# Reshaping a minibinder against a PARP-type domain-containing protein

The starting design is a helical minibinder of 86 residues that does not settle into any reliable position on its target, a PARP-type domain-containing protein from a Candidatus Rokubacteria bacterium. Every structure and outcome here is computed, and none is measured.

Target sequence: MDEDVARQLIHQKLHEGRLPRSRAVDIWVAPGDGQVCDGCGTAIARKQQIVWGIATRDRTSLQFHEDCFQIWDAERLVLAPREPDGGKSPA

Starting binder: MSEKIKEFLKVVKRFLEFLKENDREEYRPHRRVFEEAIRAVEEGKSREALERVLEKLIDLFDREHSAFSLYFYVAISLIREMIKQQ

Folding the sequences together gives this model.
């Protein structure tokens, strides 16, 4: 996957409101099984890792390639107001 | 060992390899904490040891302001899952 293409797609989706801007909680990681990445829109293969999460504000379920999760998490901070808790799960 | 823990551990180990390959001074705290986390899981350390590692992970993540956010989320989830199985 071309990282620059994925970043552009994720940025566009965030701008359009198609991806949430709140942080993810309840993170789960497993091998892919053909699920569609919410970031780049391509399948997550068995040799790749899928990352699931739940966006806190609207409880939206999310699934990403490993790299796409990192991109989304970084890009949402640019577009969203900063929260004092730093965007991690509550301890 | 649960499949969830095995997958989280795989990701955390891969990140540690990245940190070792990138021998930068600013990554020294990351190498130390992530190594400690992996050891705590693999050696089946006590709840108290796991809680100390969890605290260190959270403290470091707060200072980093989202750098490497996925790997912190996964490592924290890994340690929490290990604590639940105590």
């Amino acid at each position: 996957m071309d990282e620059d293409v994925a970043r552009q797609l994720i940025h566009q989706k965030l701008h359009e409101g198609r991806l949430p801007r709140s942080r993810a909680v309840d993170i789960w990681v497993a091998p892919g099984d053909g699920q569609v990445c919410d970031g780049c829109g391509t399948a997550i293969a068995r040799k790749q890792q899928i990352v699931w999460g739940i966006a806190t504000r609207d409880r939206t379920s999310l699934q990403f390639h490993e790299d796409c999760f990192q991109i989304w998490d970084a890009e949402r901070l640019v577009l969203a107001p900063r929260e004092p808790d730093g965007g991690k799960s509550p301890a | 060992m649960s499949e969830k823990i095995k997958e989280f551990l795989k990701v955390v180990k891969r990140f540690l390899e990245f940190l070792k390959e990138n021998d930068r001074e600013e990554y020294r705290p990351h190498r130390r904490v992530f190594e400690e986390a992996i050891r705590a899981v693999e050696e089946g350390k006590s709840r108290e040891a796991l809680e100390r590692v969890l605290e260190k992970l959270i403290d470091l993540f707060d200072r980093e302001h989202s750098a490497f956010s996925l790997y912190f989320y996964v490592a924290i989830s890994l340690i929490r899952e290990m604590i639940k199985q105590q």

Each step alters the parent, meaning the best design so far.

## The binder's side of the interface: helices 1 and 4

Step 1 makes the change F8N in helix 1. With the starting design unplaced, Phe8 has no dependable contacts. The model says F8N greatly strengthens the interface, and this variant becomes the parent. Asn8 hydrogen-bonds to the backbone of target Ile27 and Val29 and rests against target Trp28. An amide can both donate and accept hydrogen bonds, which a phenyl ring cannot, so it probably fixes the binder along this exposed backbone.

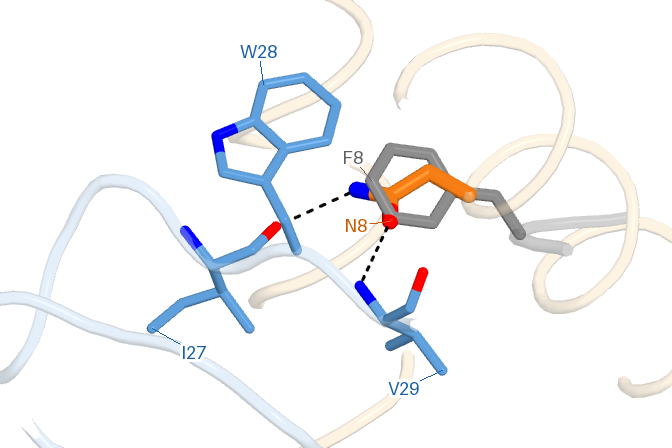
F8N beside target Ile27, Trp28 and Val29, with the old side chain gray, the new one orange and the target's residues blue. In every panel, a dashed line is a polar contact in that particular model; the text counts only contacts that most of the models share.

Step 2 tries K4M/L70R/Y73K/S77N. Binder Lys4 lies against target Trp28, and binder Leu70 against target Val51, Glu66, Phe69 and Gln70. Binder Tyr73 contacts target Ile27 and Phe69 and hydrogen-bonds to target Asp73 and Arg76, while binder Ser77 meets target residues 26 to 28 and bonds to the Ile27 backbone. At a first pass, the set seems to hurt predicted binding badly. The binder loses its defined placement, possibly because two charges land on a partly hydrophobic surface, though no single change can be blamed.

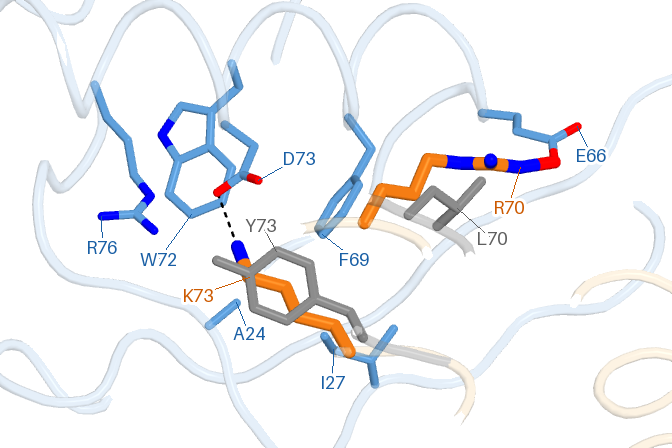
L70R and Y73K, with target residues including Ile27, Glu66, Phe69, Asp73 and Arg76.

Step 3 introduces K4R/V12I/N22E/E35R. Of these binder residues, only Lys4 keeps in touch with the target, at Trp28. In this model, the binder appears to be worse at binding. Arg4 still meets Trp28 and the other three stay clear, so the contacts do not explain the loss.

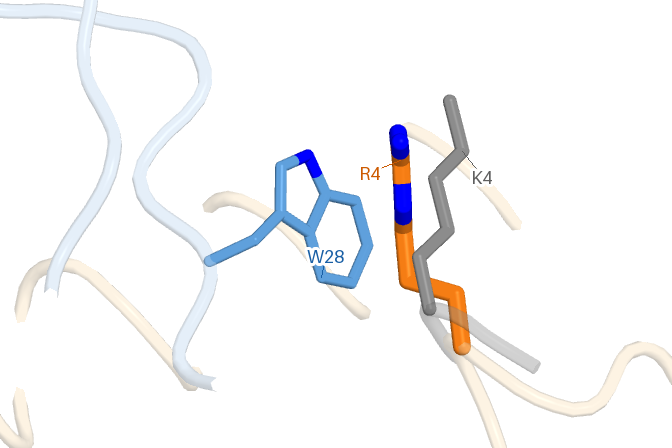
K4R beside target Trp28.

Step 4 takes K4R alone, again replacing the lysine next to target Trp28. With it in place, predicted binding stays level, and the parent is retained. Arg4 makes the same contact, as expected of another long, positive side chain beside an aromatic ring. The loss in step 3 therefore probably involves the other changes.

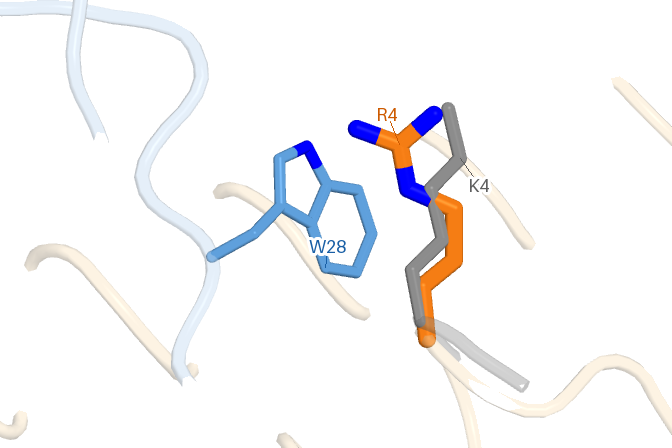
K4R with the target's Trp28.

Step 5 combines E7I/D62N/L70V/L78E. Binder Glu7 grazes target Val29 and Pro31, binder Leu78 grazes target Trp28, and binder Asp62 has no regular partner. Binder Leu70 sits in its patch around target Val51 and Phe69. The variant is predicted to lose much of its affinity. It has no reliable placement. A shorter valine may underfill the patch, but the four changes cannot be separated.

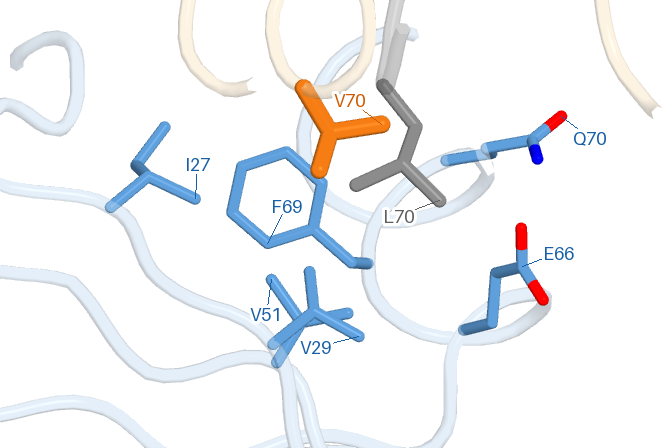
L70V among target Ile27, Val29, Val51, Glu66, Phe69 and Gln70.

Step 6 makes K4R/E7N/D23N/F68N. Binder Lys4 rests on target Trp28, Glu7 skims target Val29 and Pro31, Phe68 skims target Gln70, and Asp23 has no lasting contact. The modeled complex suggests that this set tightens binding, and it becomes the parent, with all four changes carried forward. The contacts hardly differ, apart from Asn7 also brushing target Ala30. Removing two negative charges might suit this acidic target, but the contacts give no clear explanation.

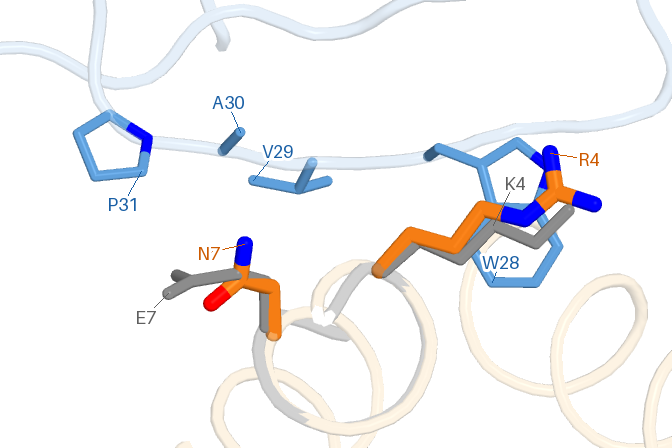
E7N and K4R beside target Trp28, Val29, Ala30 and Pro31.

## Helix 4, the loop before it and their neighbors

Step 7 tests H65P at a binder loop residue with no consistent target contact. The model says the interface is left intact, and the parent stays. Pro65 just reaches target Lys88, and the backbone of binder Ala67 gains a hydrogen bond to target Gln70. The loop seems to tolerate a rigid residue without profiting from it.

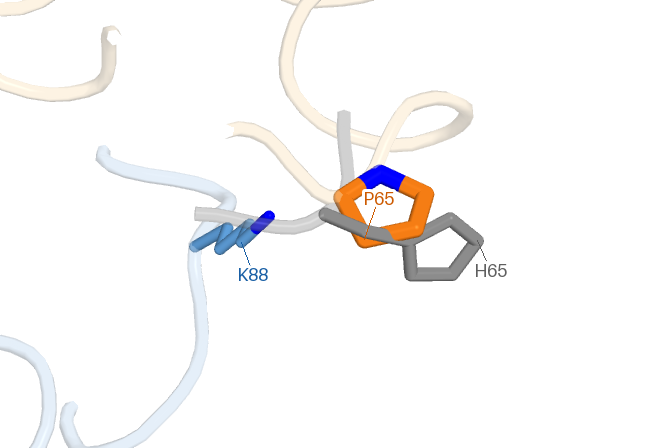
H65P near target Lys88.

Step 8 tries Y73V. Binder Tyr73 lies against target Ile27, Phe69 and Asp73 and hydrogen-bonds to target Asp73 and Arg76. The change seems to hurt predicted binding severely. The binder shifts, and its Val73 touches only target Val25 and Ile27. Tyrosine probably suits this spot because its ring covers hydrophobic surface while its hydroxyl reaches charged partners. Valine has neither that reach nor a polar tip.

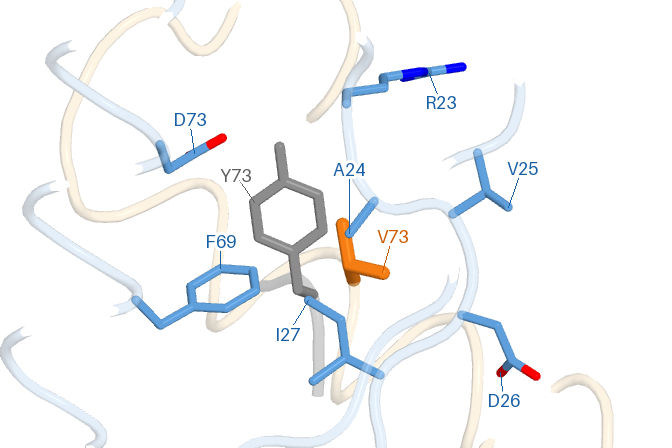
Y73V with target residues 23 to 27, Phe69 and Asp73.

Step 9 makes R4V, replacing the binder arginine that lies along target Trp28. In this model, the binder appears to be far worse at binding. Val4 still touches Trp28, but binder Asn8 loses its bond to the target Ile27 backbone, and binder Ser77 no longer rests against that residue. New contacts from binder Asn7 and Asn8 to target Val29, and from Leu78 to Trp28, do not compensate. A long side chain at position 4 may help keep its neighbors aligned.

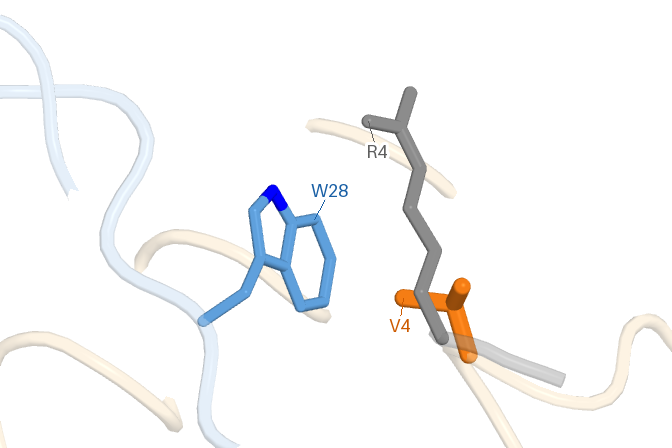
R4V beside target Trp28.

Step 10 tests N8L, at the binder residue that bonds to the backbone of target Ile27 and Val29. With leucine in place, predicted binding falls steeply. The model can no longer place the binder with any certainty. Leucine is close to asparagine in size but has no polar group, which points to the hydrogen bonds as the essential contribution.

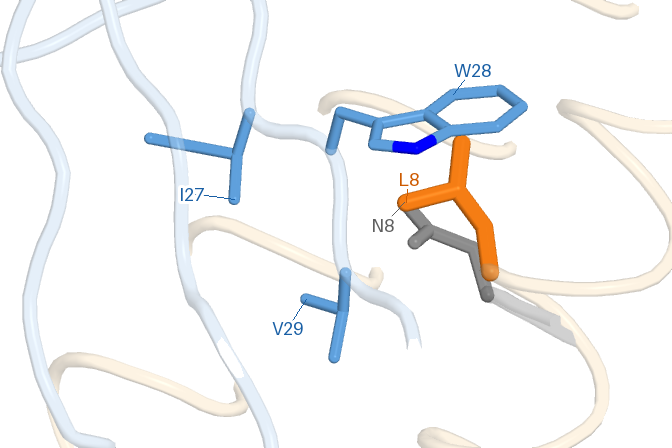
N8L beside target Ile27, Trp28 and Val29.

Step 11 combines I5E/N8Q/V74I/E81Q. Besides the backbone-bonding Asn8, it alters binder Ile5 and Glu81, which touch target Trp28 lightly and fully, respectively, and binder Val74, which grazes target Ile27 and Val29. The variant is predicted to lose a great deal of affinity. Gln8 only brushes target Val29, Glu5 and Gln81 disengage, and binder Tyr73 loses target Asp73. Ile74 rests on Val29, while binder Asn7 and Val11 move onto target Pro31 and Gln49. Glutamine may be too long for the backbone bonds, although it is not tested alone.

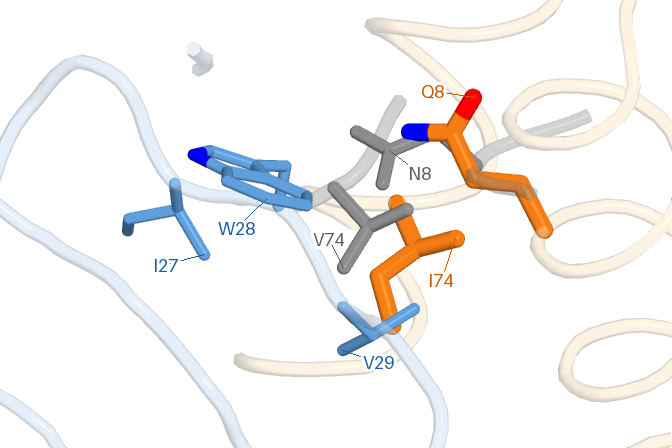
N8Q and V74I with target Ile27, Trp28 and Val29.

Step 12 introduces N8V/I58F/L70A/E81K. Binder Asn8 holds the target backbone, Ile58 lies against target Ser89 and Pro90, Leu70 covers the patch around target Val51, and Glu81 meets target Trp28. The modeled complex suggests much looser binding. No dependable arrangement remains. Losing the Asn8 amide could be enough, given step 10, and alanine probably leaves a gap at position 70.

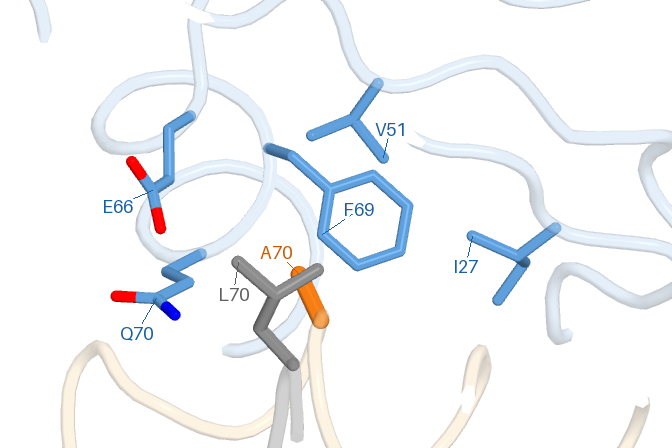
L70A among target Ile27, Val51, Glu66, Phe69 and Gln70.

Step 13 tries A67H, at a binder loop residue that grazes target Gln70. The model says the interface holds about as before, and the parent is kept. The backbones of binder His67 and Ser69 now hydrogen-bond to target Gln70. Such bonds at an exposed edge may simply replace bonds to water.

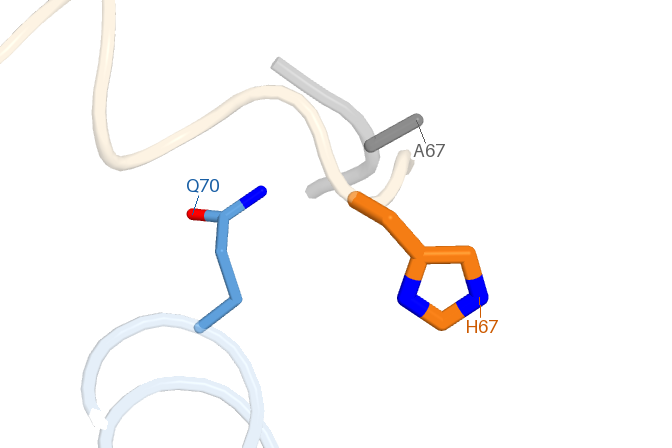
A67H beside target Gln70.

Step 14 makes I5Y/N8L/Y73F/L78I. Binder Ile5 and Leu78 skim target Trp28, Asn8 bonds to the target backbone, and Tyr73 bonds to target Asp73 and Arg76. The set seems to hurt predicted binding heavily. The binder again lacks a settled position. N8L does this by itself, so the step cannot show what the tyrosine hydroxyl is worth.

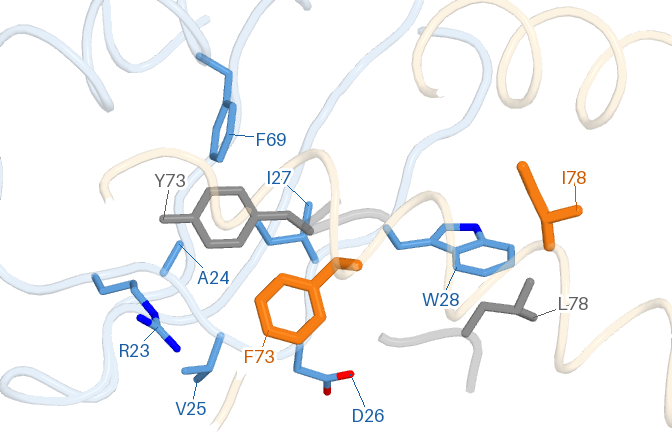
Y73F and L78I with target residues 23 to 28 and Phe69.

## Around the rim of the interface

Step 15 tests R14I. Binder Arg14, in helix 1, forms a salt bridge with target Glu66. In this model, the binder appears to be much worse at binding. Ile14 makes no lasting contact, and a new bond from the binder Ala67 backbone to target Gln70 does not make up for it. The likely cause is the lost charge pair, which a short hydrophobic side chain cannot supply.

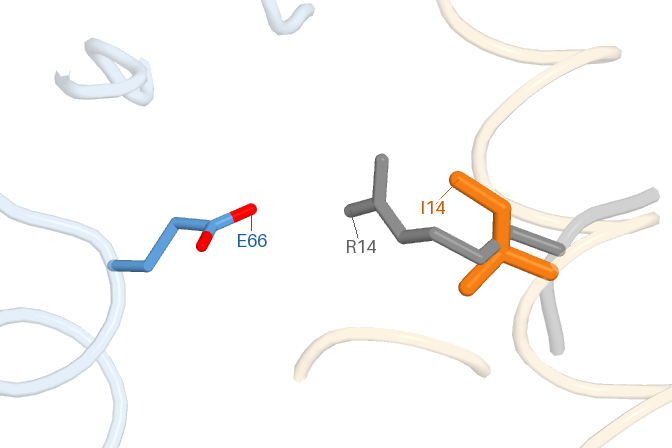
R14I near target Glu66.

Step 16 tries R80S. Binder Arg80, in helix 4, hydrogen-bonds to the backbone of target Pro90 and lies against target Ala91. With serine in place, predicted binding falls. Ser80 loses both contacts, although binder Ala67 again bonds to target Gln70. Serine is probably too short to reach the target's C-terminal tail.

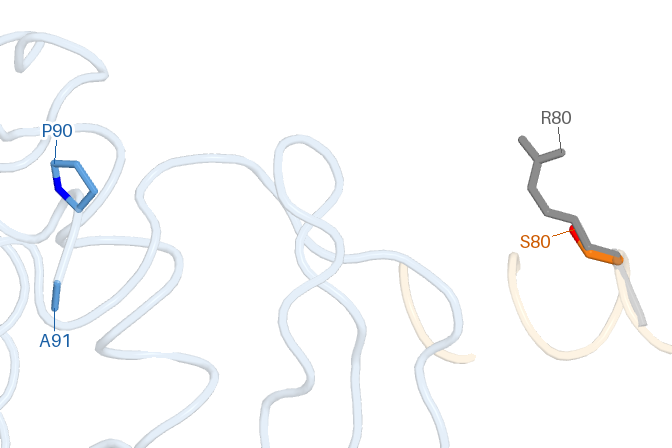
R80S near target Pro90 and Ala91.

Step 17 combines R4K/N7Y/V41I/L70F. Binder Arg4 meets target Trp28, Asn7 skims target residues 29 to 31, Val41 has no regular partner, and Leu70 fills its usual patch. The variant is predicted to lose affinity sharply. Yet Lys4 keeps its contact, Tyr7 presses closer and bonds to target Gln49, and binder Phe70 adds target Val29. Meanwhile, binder Asn8 loses its bond to target Ile27, and binder Ser69 its bond to target Asp73. The larger rings may gain contact by pushing better interactions out of line.

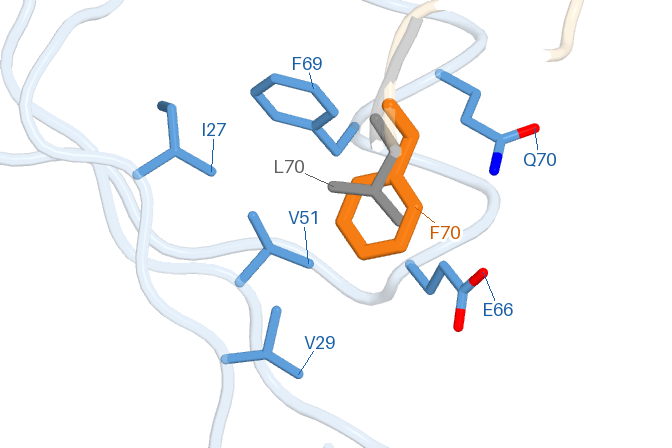
L70F among target Ile27, Val29, Val51, Glu66, Phe69 and Gln70.

Step 18 makes R4N, replacing the binder arginine beside target Trp28. The modeled complex suggests looser binding. Asn4 still touches the ring, so the contacts alone do not explain the loss. With lysine and arginine comparable and valine also weaker, length or positive charge probably matters here.

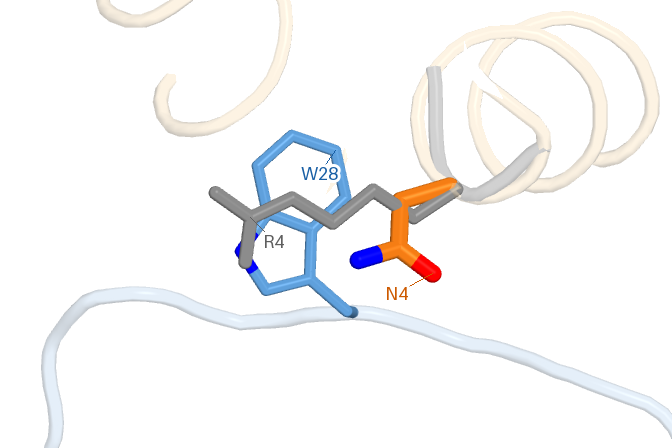
R4N beside target Trp28.

## What this target wants from a binder

The best design overall is the parent from step 6, carrying K4R/E7N/F8N/D23N/F68N. It is predicted to bind far better than the start, with a confidently modeled interface.

Final binder: MSERIKNNLKVVKRFLEFLKENNREEYRPHRRVFEEAIRAVEEGKSREALERVLEKLIDLFDREHSANSLYFYVAISLIREMIKQQ

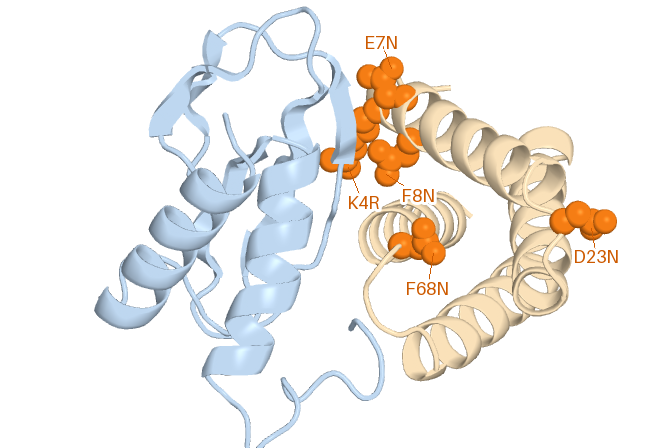
The whole final complex, with the target pale blue, the binder pale orange and the side chains that differ from the start as orange spheres.

The predictions favor asparagine at binder position 8, bonding to the backbone of target Ile27 and Val29, and tyrosine at position 73, spanning target Ile27, Phe69, Asp73 and Arg76. They also favor long, positive side chains: arginine or lysine at 4 against target Trp28, arginine at 14 for target Glu66, and arginine at 80 for the target's tail.

Binder Leu70 covers the patch around target Val51 and Phe69, and binder Ser77 bonds to the target Ile27 backbone. Both look worth keeping, though neither is changed alone. Binder loop positions 65 and 67 appear tolerant.

The predictions argue against hydrophobic residues at position 8, short side chains at 4, 14, 73 and 80, and added bulk that gains contact at the cost of the existing hydrogen bonds.